A tryptophan in a loop between helices marked one end of a long, largely hydrophobic site on the excreted virulence factor EspC from Micromonospora. An 83-residue minibinder lay along this site, and each variant of it was compared with the best design so far, called the reference. None of these binders was made or assayed; structures and binding effects alike were computed.

Target sequence: MPDFEIQPDSVRATGESLLSGGSSFADQLAAFEQATAAYEGAWGDDTIGTYIGTAYVAVAQWALDCWYTVADEISSAGDDLNVMADAYEQTEKDIASMFDNFGRTLG

Starting binder: SPSSPSSLASAIARLLASIQRKQNYFEEVMTLFNAAIAIYLGYKDGNDDDDDEEEERRVLEEVMGLLAEVAEVIEEAQKEDAQ

Folding the sequences together gives this model.
């Protein structure tokens, strides 16, 4: 039998999965920064070192762009959650109004 | 606006799948880039008594091959993001 009502545990589990995914990606970015910081200064101005330095800038820029993309996607999911929360709040207000009206007519 | 928790759960699952794909590309890029750095650093450590032009060319070719793979993976990842 399908459950048509919102389950608080299901919403919480979805939110936890989203936070975990975002946190895991942030950890990978931090590890990249630490790993490349250990190599900084190791590539000098010789031919090979110059190519590695150029690639480092490209990789770093791409990593930052990936991070901003993930942040934008998380923000979009947050907007969807806010829209759903607003709908639930309106439904709760409507139900409360029905109970208030019901209590007045039963009196 | 989503009308059900299953619609919201589907949207979040797609987001998490997208994040996982980006993590996979990032891991591949890091593996290749770190390999190139390791080859270069090994060459620099062994270079203090030898100005072997042939060895420098071999290291350059190997490093450039790995960096070309890095560029290819980044290009693939950026193409997927543009969809």
């Amino acid at each position: 039998m399908p459950d048509f009502e919102i389950q608080p545990d299901s919403v919480r589990a979805t939110g936890e999965s989203l936070l975990s995914g975002g946190s895991s990606f942030a950890d990978q970015l931090a590890a990249f920064e630490q790993a490349t910081a250990a190599y900084e200064g190791a590539w000098g101005d010789d031919t090979i070192g110059t190519y590695i330095g150029t690639a480092y800038v490209a990789v770093a820029q791409w990593a930052l762009d990936c991070w901003y993309t993930v942040a934008d996607e998380i923000s979009s999911a947050g907007d969807d959650l806010n829209v759903m929360a607003d709908a639930y709040e309106q439904t709760e207000k409507d139900i409360a109004s029905m109970f208030d009206n019901f209590g007045r007519t039963l009196g | 606006s989503p009308s059900s928790p299953s619609s919201l759960a589907s949207a979040i699952a797609r987001l998490l799948a997208s994040i996982q794909r980006k993590q996979n590309y990032f891991e591949e890029v890091m593996t290749l880039f770190n390999a190139a750095i390791a080859i270069y650093l090994g060459y620099k450590d062994g270079n203090d008594d030898d100005d072997d032009e042939e060895e420098e060319r071999r290291v350059l070719e190997e490093v450039m091959g790995l960096l070309a793979e890095v560029a290819e993976v980044i290009e693939e990842a950026q193409k997927e993001d543009a969809q």

The binder's first helix laid Phe26 and Phe33 against the target's helices and brought Tyr40 to that loop tryptophan, target Trp43. Its second helix covered target Ile48, Tyr51, Ile52 and Trp62.

## Variant 1

Phe26→Thr + Leu60→Met + Ile74→Gly made predicted binding far weaker. Binder Phe26 had contacted target Phe32 and Trp62, Leu60 target Ile48 and Tyr51, and Ile74 target Val59 and Trp62. The variant could not be placed reliably. Lost hydrophobic bulk was a plausible cause, though no single edit could be blamed.

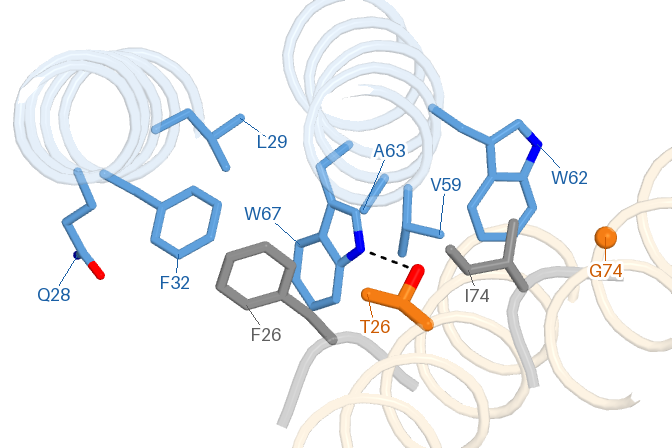
Phe26→Thr and Ile74→Gly near target Phe32, Val59 and Trp62, with old side chains gray, new ones orange and target residues blue. In every panel, a dashed line is a polar contact in that particular model; the text counts only contacts that most of the models share.

## Variant 2

Val59→Phe + Leu60→Trp + Leu67→Met was expected to reduce affinity sharply. The original side chains had together covered target Ile48, Tyr51, Ile52 and Ala55. No dependable complex emerged, perhaps because the larger rings crowded this patch.

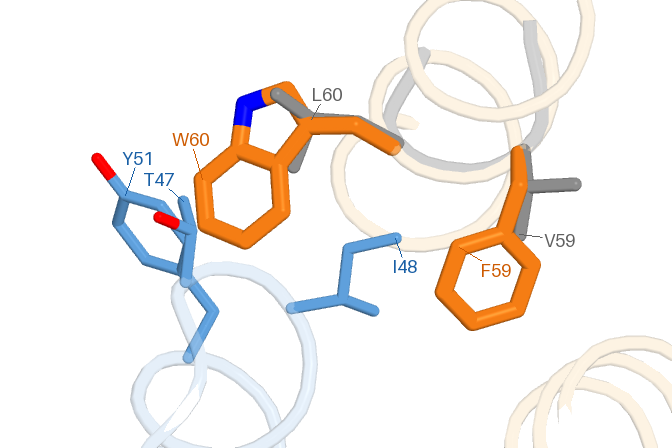
Leu60→Trp and Val59→Phe, overlaid on the reference pose, beside target Thr47, Ile48 and Tyr51.

## Variant 3

With Phe26→Lys, predicted binding was weaker. The ring had nestled among target Gln28, Phe32, Trp62 and Ala63, whereas lysine reached only target Trp67. Binder Tyr40 also lost contacts with the target loop. A charged chain probably suited this aromatic patch poorly.

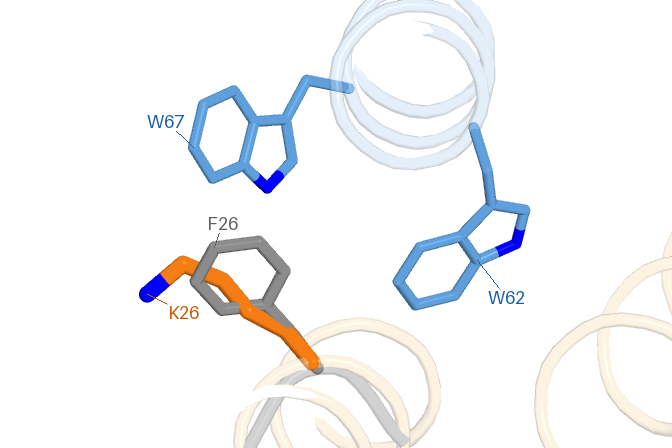
Phe26→Lys near target Trp62 and Trp67, with the old binder overlaid on the new pose.

## Variant 4

Met30→Leu + Phe33→Val + Tyr40→Ile was expected to hurt greatly. Binder Met30 had touched target Phe32, Phe33 had met target Ala55, Tyr56 and Val59, and Tyr40 had engaged the target's Trp43 loop. The new arrangement was uncertain, but short, branched side chains may have lacked the reach of the rings.

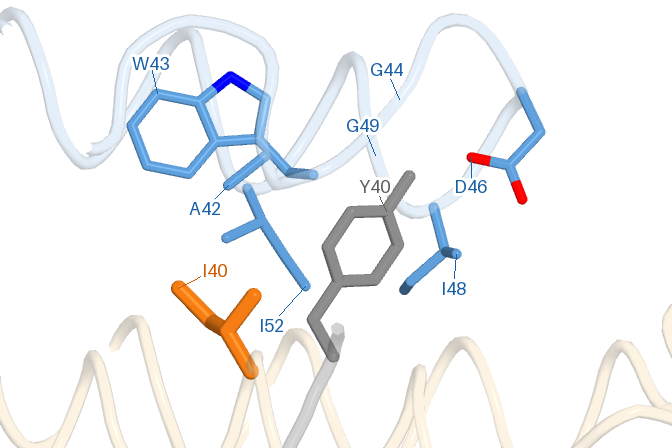
Tyr40→Ile beside target Trp43, Asp46, Ile48 and Ile52.

## Variant 5

Val59→Phe alone gave weaker predicted binding. Valine had rested against target Ile48, which phenylalanine only grazed. The binder's first helix also lost contacts with target Phe25, Phe32 and Gly44, suggesting that the extra bulk disturbed its seating.

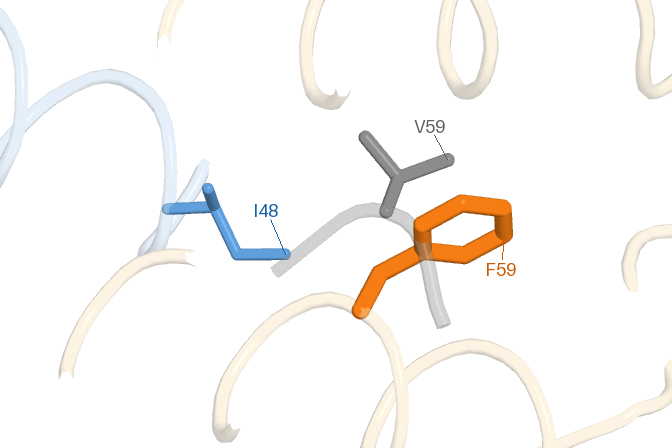
Val59→Phe beside target Ile48.

## Variant 6

Lys22→Arg left predicted binding about the same and was not kept. Both side chains formed a salt bridge with target Glu73, while packing moved from target Val70 to Thr69. Either positive group seemed adequate.

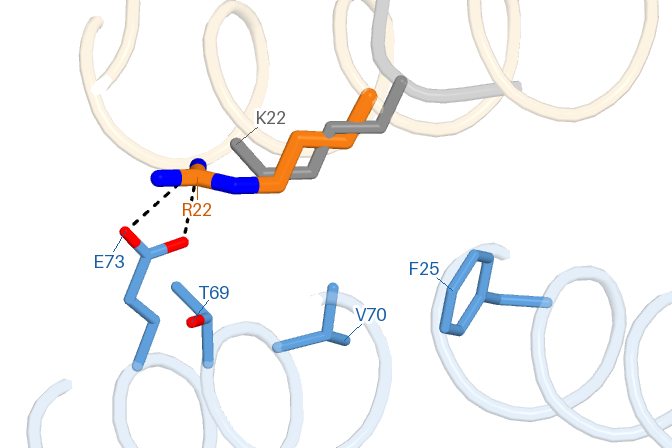
Lys22→Arg near target Thr69, Val70 and Glu73.

## Variant 7

Leu16→Ser + Phe33→Ile + Tyr40→Arg was expected to reduce affinity. Binder position 16 skimmed target Leu18 before and after. Binder Ile33 retained target Tyr56 but lost Ala55 and Val59, while binder Arg40 formed a salt bridge with target Asp46 and a hydrogen bond to the target's Trp43 backbone. These polar contacts apparently did not offset the combined losses.

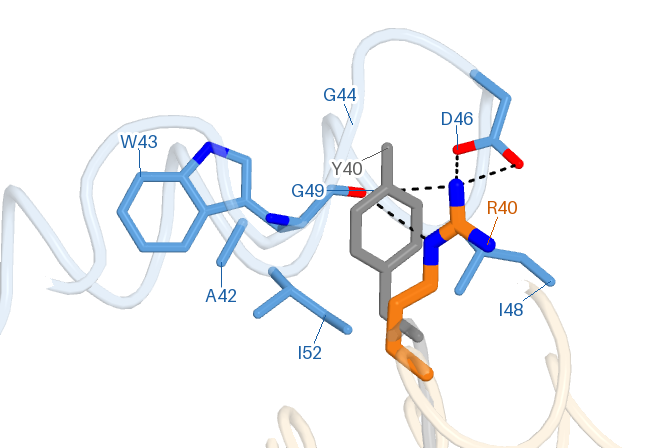
Tyr40→Arg near target Trp43, Asp46 and Ile48.

## Variant 8

Ser1→Asn made no appreciable difference to predicted binding. Neither residue held a lasting target contact from the binder's tip, and serine stayed.

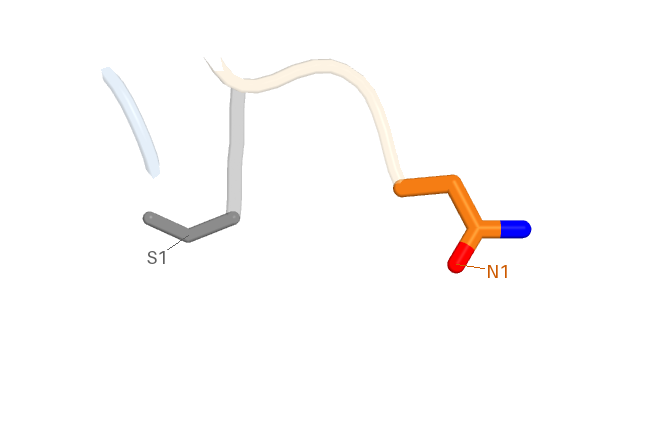
Ser1→Asn, with the old binder overlaid on the new pose and no target residue nearby.

## Variant 9

Ala11→Arg was expected to enhance affinity, and this variant became the reference. Alanine had made no consistent contact, but arginine reached target Asp80 to form a salt bridge, a likely source of the gain. Elsewhere, binder Leu8 also met target Asp80, binder Phe33 traded target Val59 for Ile52, and binder Tyr40 lost its hydrogen bond to target Gly44.

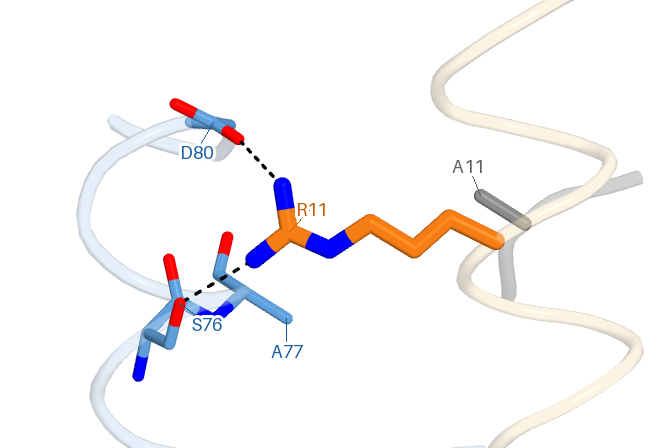
Ala11→Arg near target Ser76, Ala77 and Asp80.

## Variant 10

Predicted binding was essentially unchanged by Ser6→Asp. Neither side chain engaged the target steadily, so the added charge had no evident partner and was not retained.

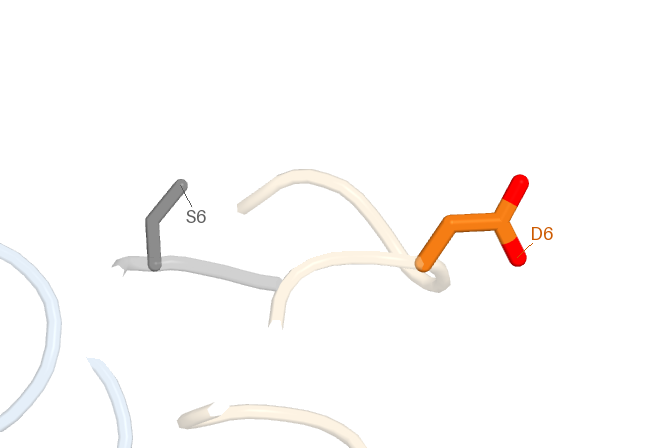
Ser6→Asp, with the old binder overlaid on the new pose and no target residue in range.

## Variant 11

Gln23→Lys was expected neither to help nor to hurt, and was set aside. Lysine preserved the hydrogen bond to target Ser24 and the packing against target Phe25. It gave up target Gln28, but a new hydrogen bond there from binder Glu27 may have compensated.

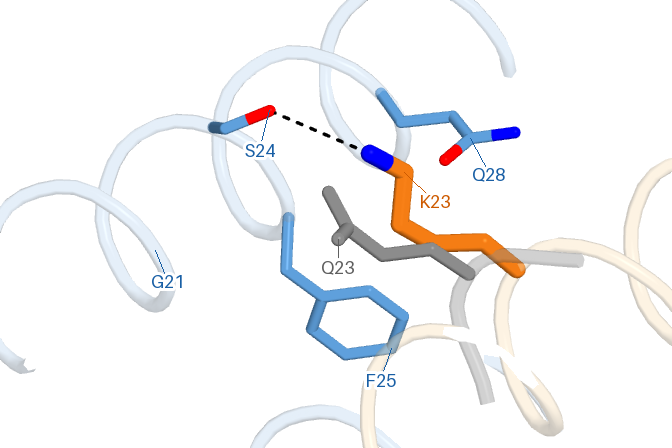
Gln23→Lys near target Ser24, Phe25 and Gln28.

## Variant 12

Predicted binding was weaker with Leu15→Trp + Gln23→Leu + Glu27→Ser. Binder position 15 exchanged target Leu18 and Glu73 for target Ala77. Position 23 lost target Ser24, Phe25 and Gln28, and position 27 its faint touch on Gln28. This thinner interface could explain the result, although the edits were not separated.

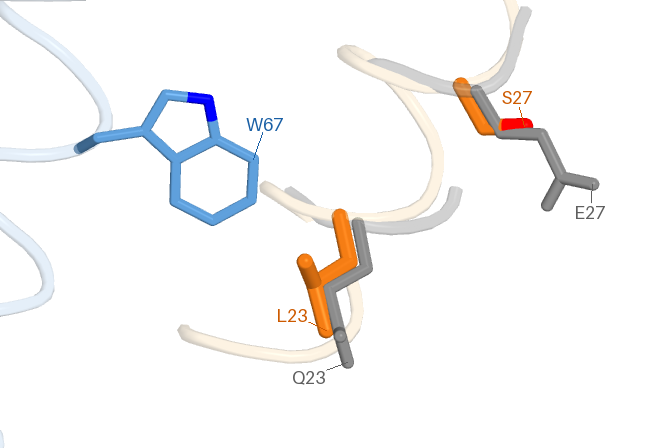
Gln23→Leu and Glu27→Ser with target Trp67, the old binder overlaid on the new pose.

## Variant 13

Asn34→Ser had little effect on predicted binding, and the reference stood. Asparagine had merely brushed target Tyr39, so serine's lack of contact probably cost little.

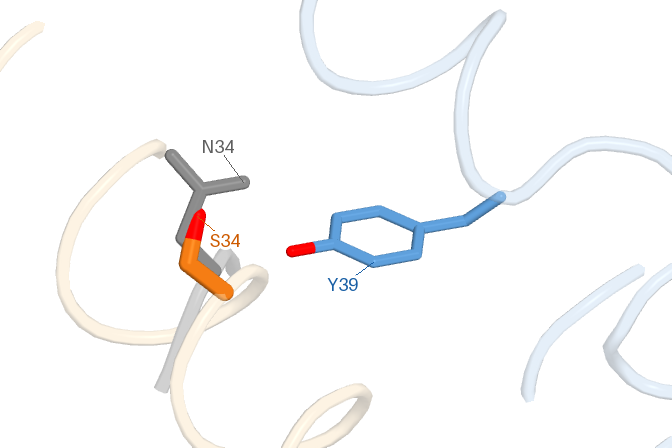
Asn34→Ser beside target Tyr39.

## Variant 14

With Gln23→Glu, predicted binding held level, and glutamine stayed. Glutamate lost target Gln28 but still hydrogen-bonded to target Ser24 and lay against Phe25. Since lysine had also been tolerated, a long polar chain seemed to matter more than its charge.

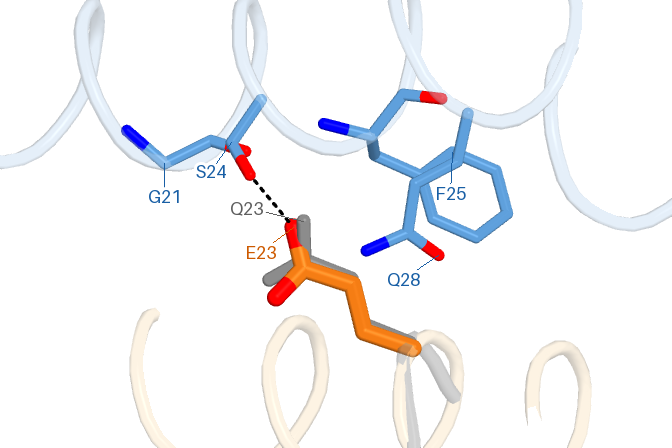
Gln23→Glu near target Ser24, Phe25 and Gln28.

## Variant 15

Val63→Ala + Met64→Ser + Ala77→Val gave stronger predicted binding, and all three edits entered the reference. Binder Ala63 kept target Ile52 but released Ile48, and binder Ser64 only grazed target Tyr51, where methionine had packed. Binder position 77 moved from target Trp62 to Cys66 and Trp67.

The whole pose shifted. Binder Lys22 and Phe26 engaged target Trp67, and Lys22 regained its salt bridge with target Glu73, while binder Arg11 lost its bridge to target Asp80. Less bulk at one part of the helix and more at another may have let the binder settle differently.

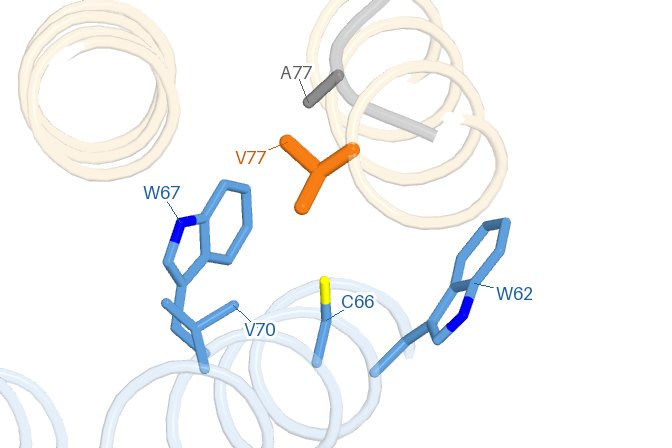
Ala77→Val near target Trp62, Cys66 and Trp67.

## Variant 16

Phe26→Tyr was expected to hurt severely. Phenylalanine had been surrounded by target Phe25, Gln28, Leu29, Phe32 and Trp67, and tyrosine yielded no trustworthy pose. The pocket probably lacked room or a polar partner for the added hydroxyl.

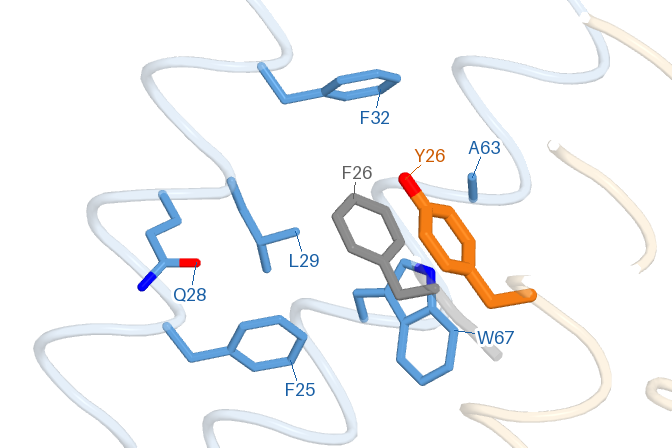
Phe26→Tyr among target Phe25, Leu29, Phe32 and Trp67.

## Variant 17

Tyr40→Phe was expected to help and was carried forward. The ring kept target Trp43, Ile48 and Gly49 and gained Ile52, while giving up hydrogen bonds to target Gly44 and Asp46. Binder Val59 also picked up target Ile48, though binder Phe26 lost target Phe32. An interfacial hydroxyl must shed water, and here its hydrogen bonds may have been worth less than closer nonpolar packing.

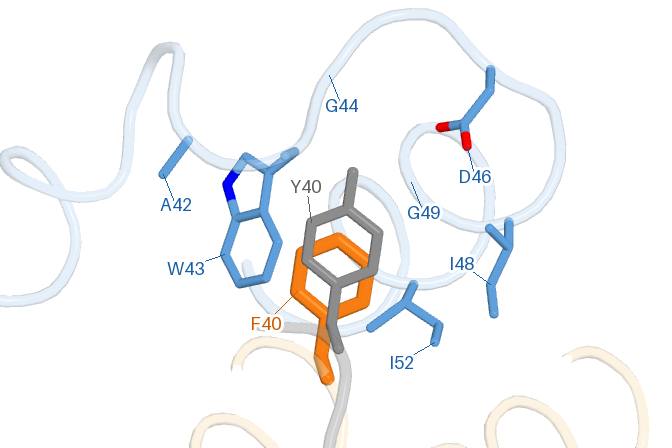
Tyr40→Phe near target Trp43, Asp46, Ile48 and Ile52.

## Variant 18

Leu8→Ser was roughly neutral for predicted binding and was not adopted. Leucine had leaned on target Tyr88, which serine scarcely reached, suggesting that this peripheral contact contributed little.

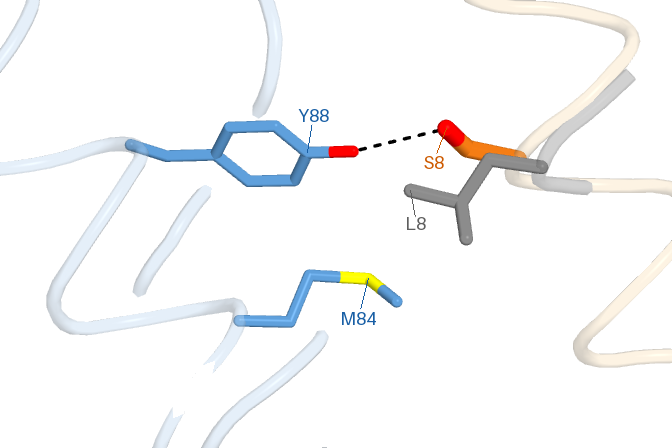
Leu8→Ser near target Met84 and Tyr88.

## Variant 19

After Phe33→Lys, predicted binding was much weaker. The ring had sat among target Phe32, Tyr56, Val59, Ala60 and Ala63. No credible complex was obtained with lysine, probably because it brought an unpaired charge into a hydrophobic pocket.

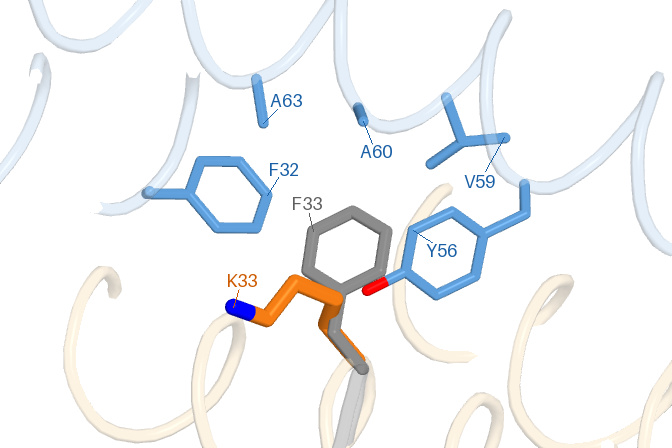
Phe33→Lys, overlaid on the reference pose, among target Phe32, Tyr56 and Val59.

## The resulting design

The best design was variant 17, carrying Ala11→Arg + Tyr40→Phe + Val63→Ala + Met64→Ser + Ala77→Val. Its predicted binding was far stronger than that of the starting binder, and its interface was modelled with confidence.

Final binder: SPSSPSSLASRIARLLASIQRKQNYFEEVMTLFNAAIAIFLGYKDGNDDDDDEEEERRVLEEASGLLAEVAEVIEEVQKEDAQ

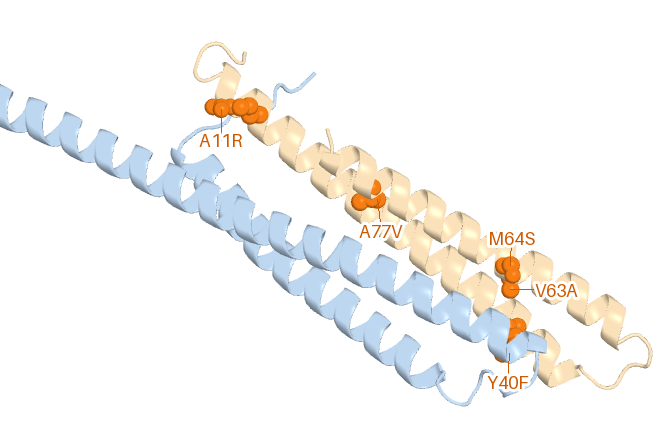
The final complex, with the target pale blue, the binder pale orange and side chains changed from the start as orange spheres.

The predictions favored phenylalanine at three binder positions: 26 against target Phe25 and Trp67, 33 against target Phe32 and Tyr56, and 40 against target Trp43 and Ile52. Along the second helix, they favored mostly aliphatic side chains, with binder Val59, Leu60, Leu67 and Ile74 retained and Ala63, Ser64 and Val77 supported only as a set.

At the polar margin, binder position 22 accepted lysine or arginine opposite target Glu73, and position 23 accepted long polar chains of either charge. Arginine was favored at position 11, although its salt bridge did not survive the change of pose.

The predictions argued against lysine at binder position 26 or 33, tyrosine at 26 and phenylalanine at 59. Combinations that replaced the central rings with smaller, branched side chains also fared poorly.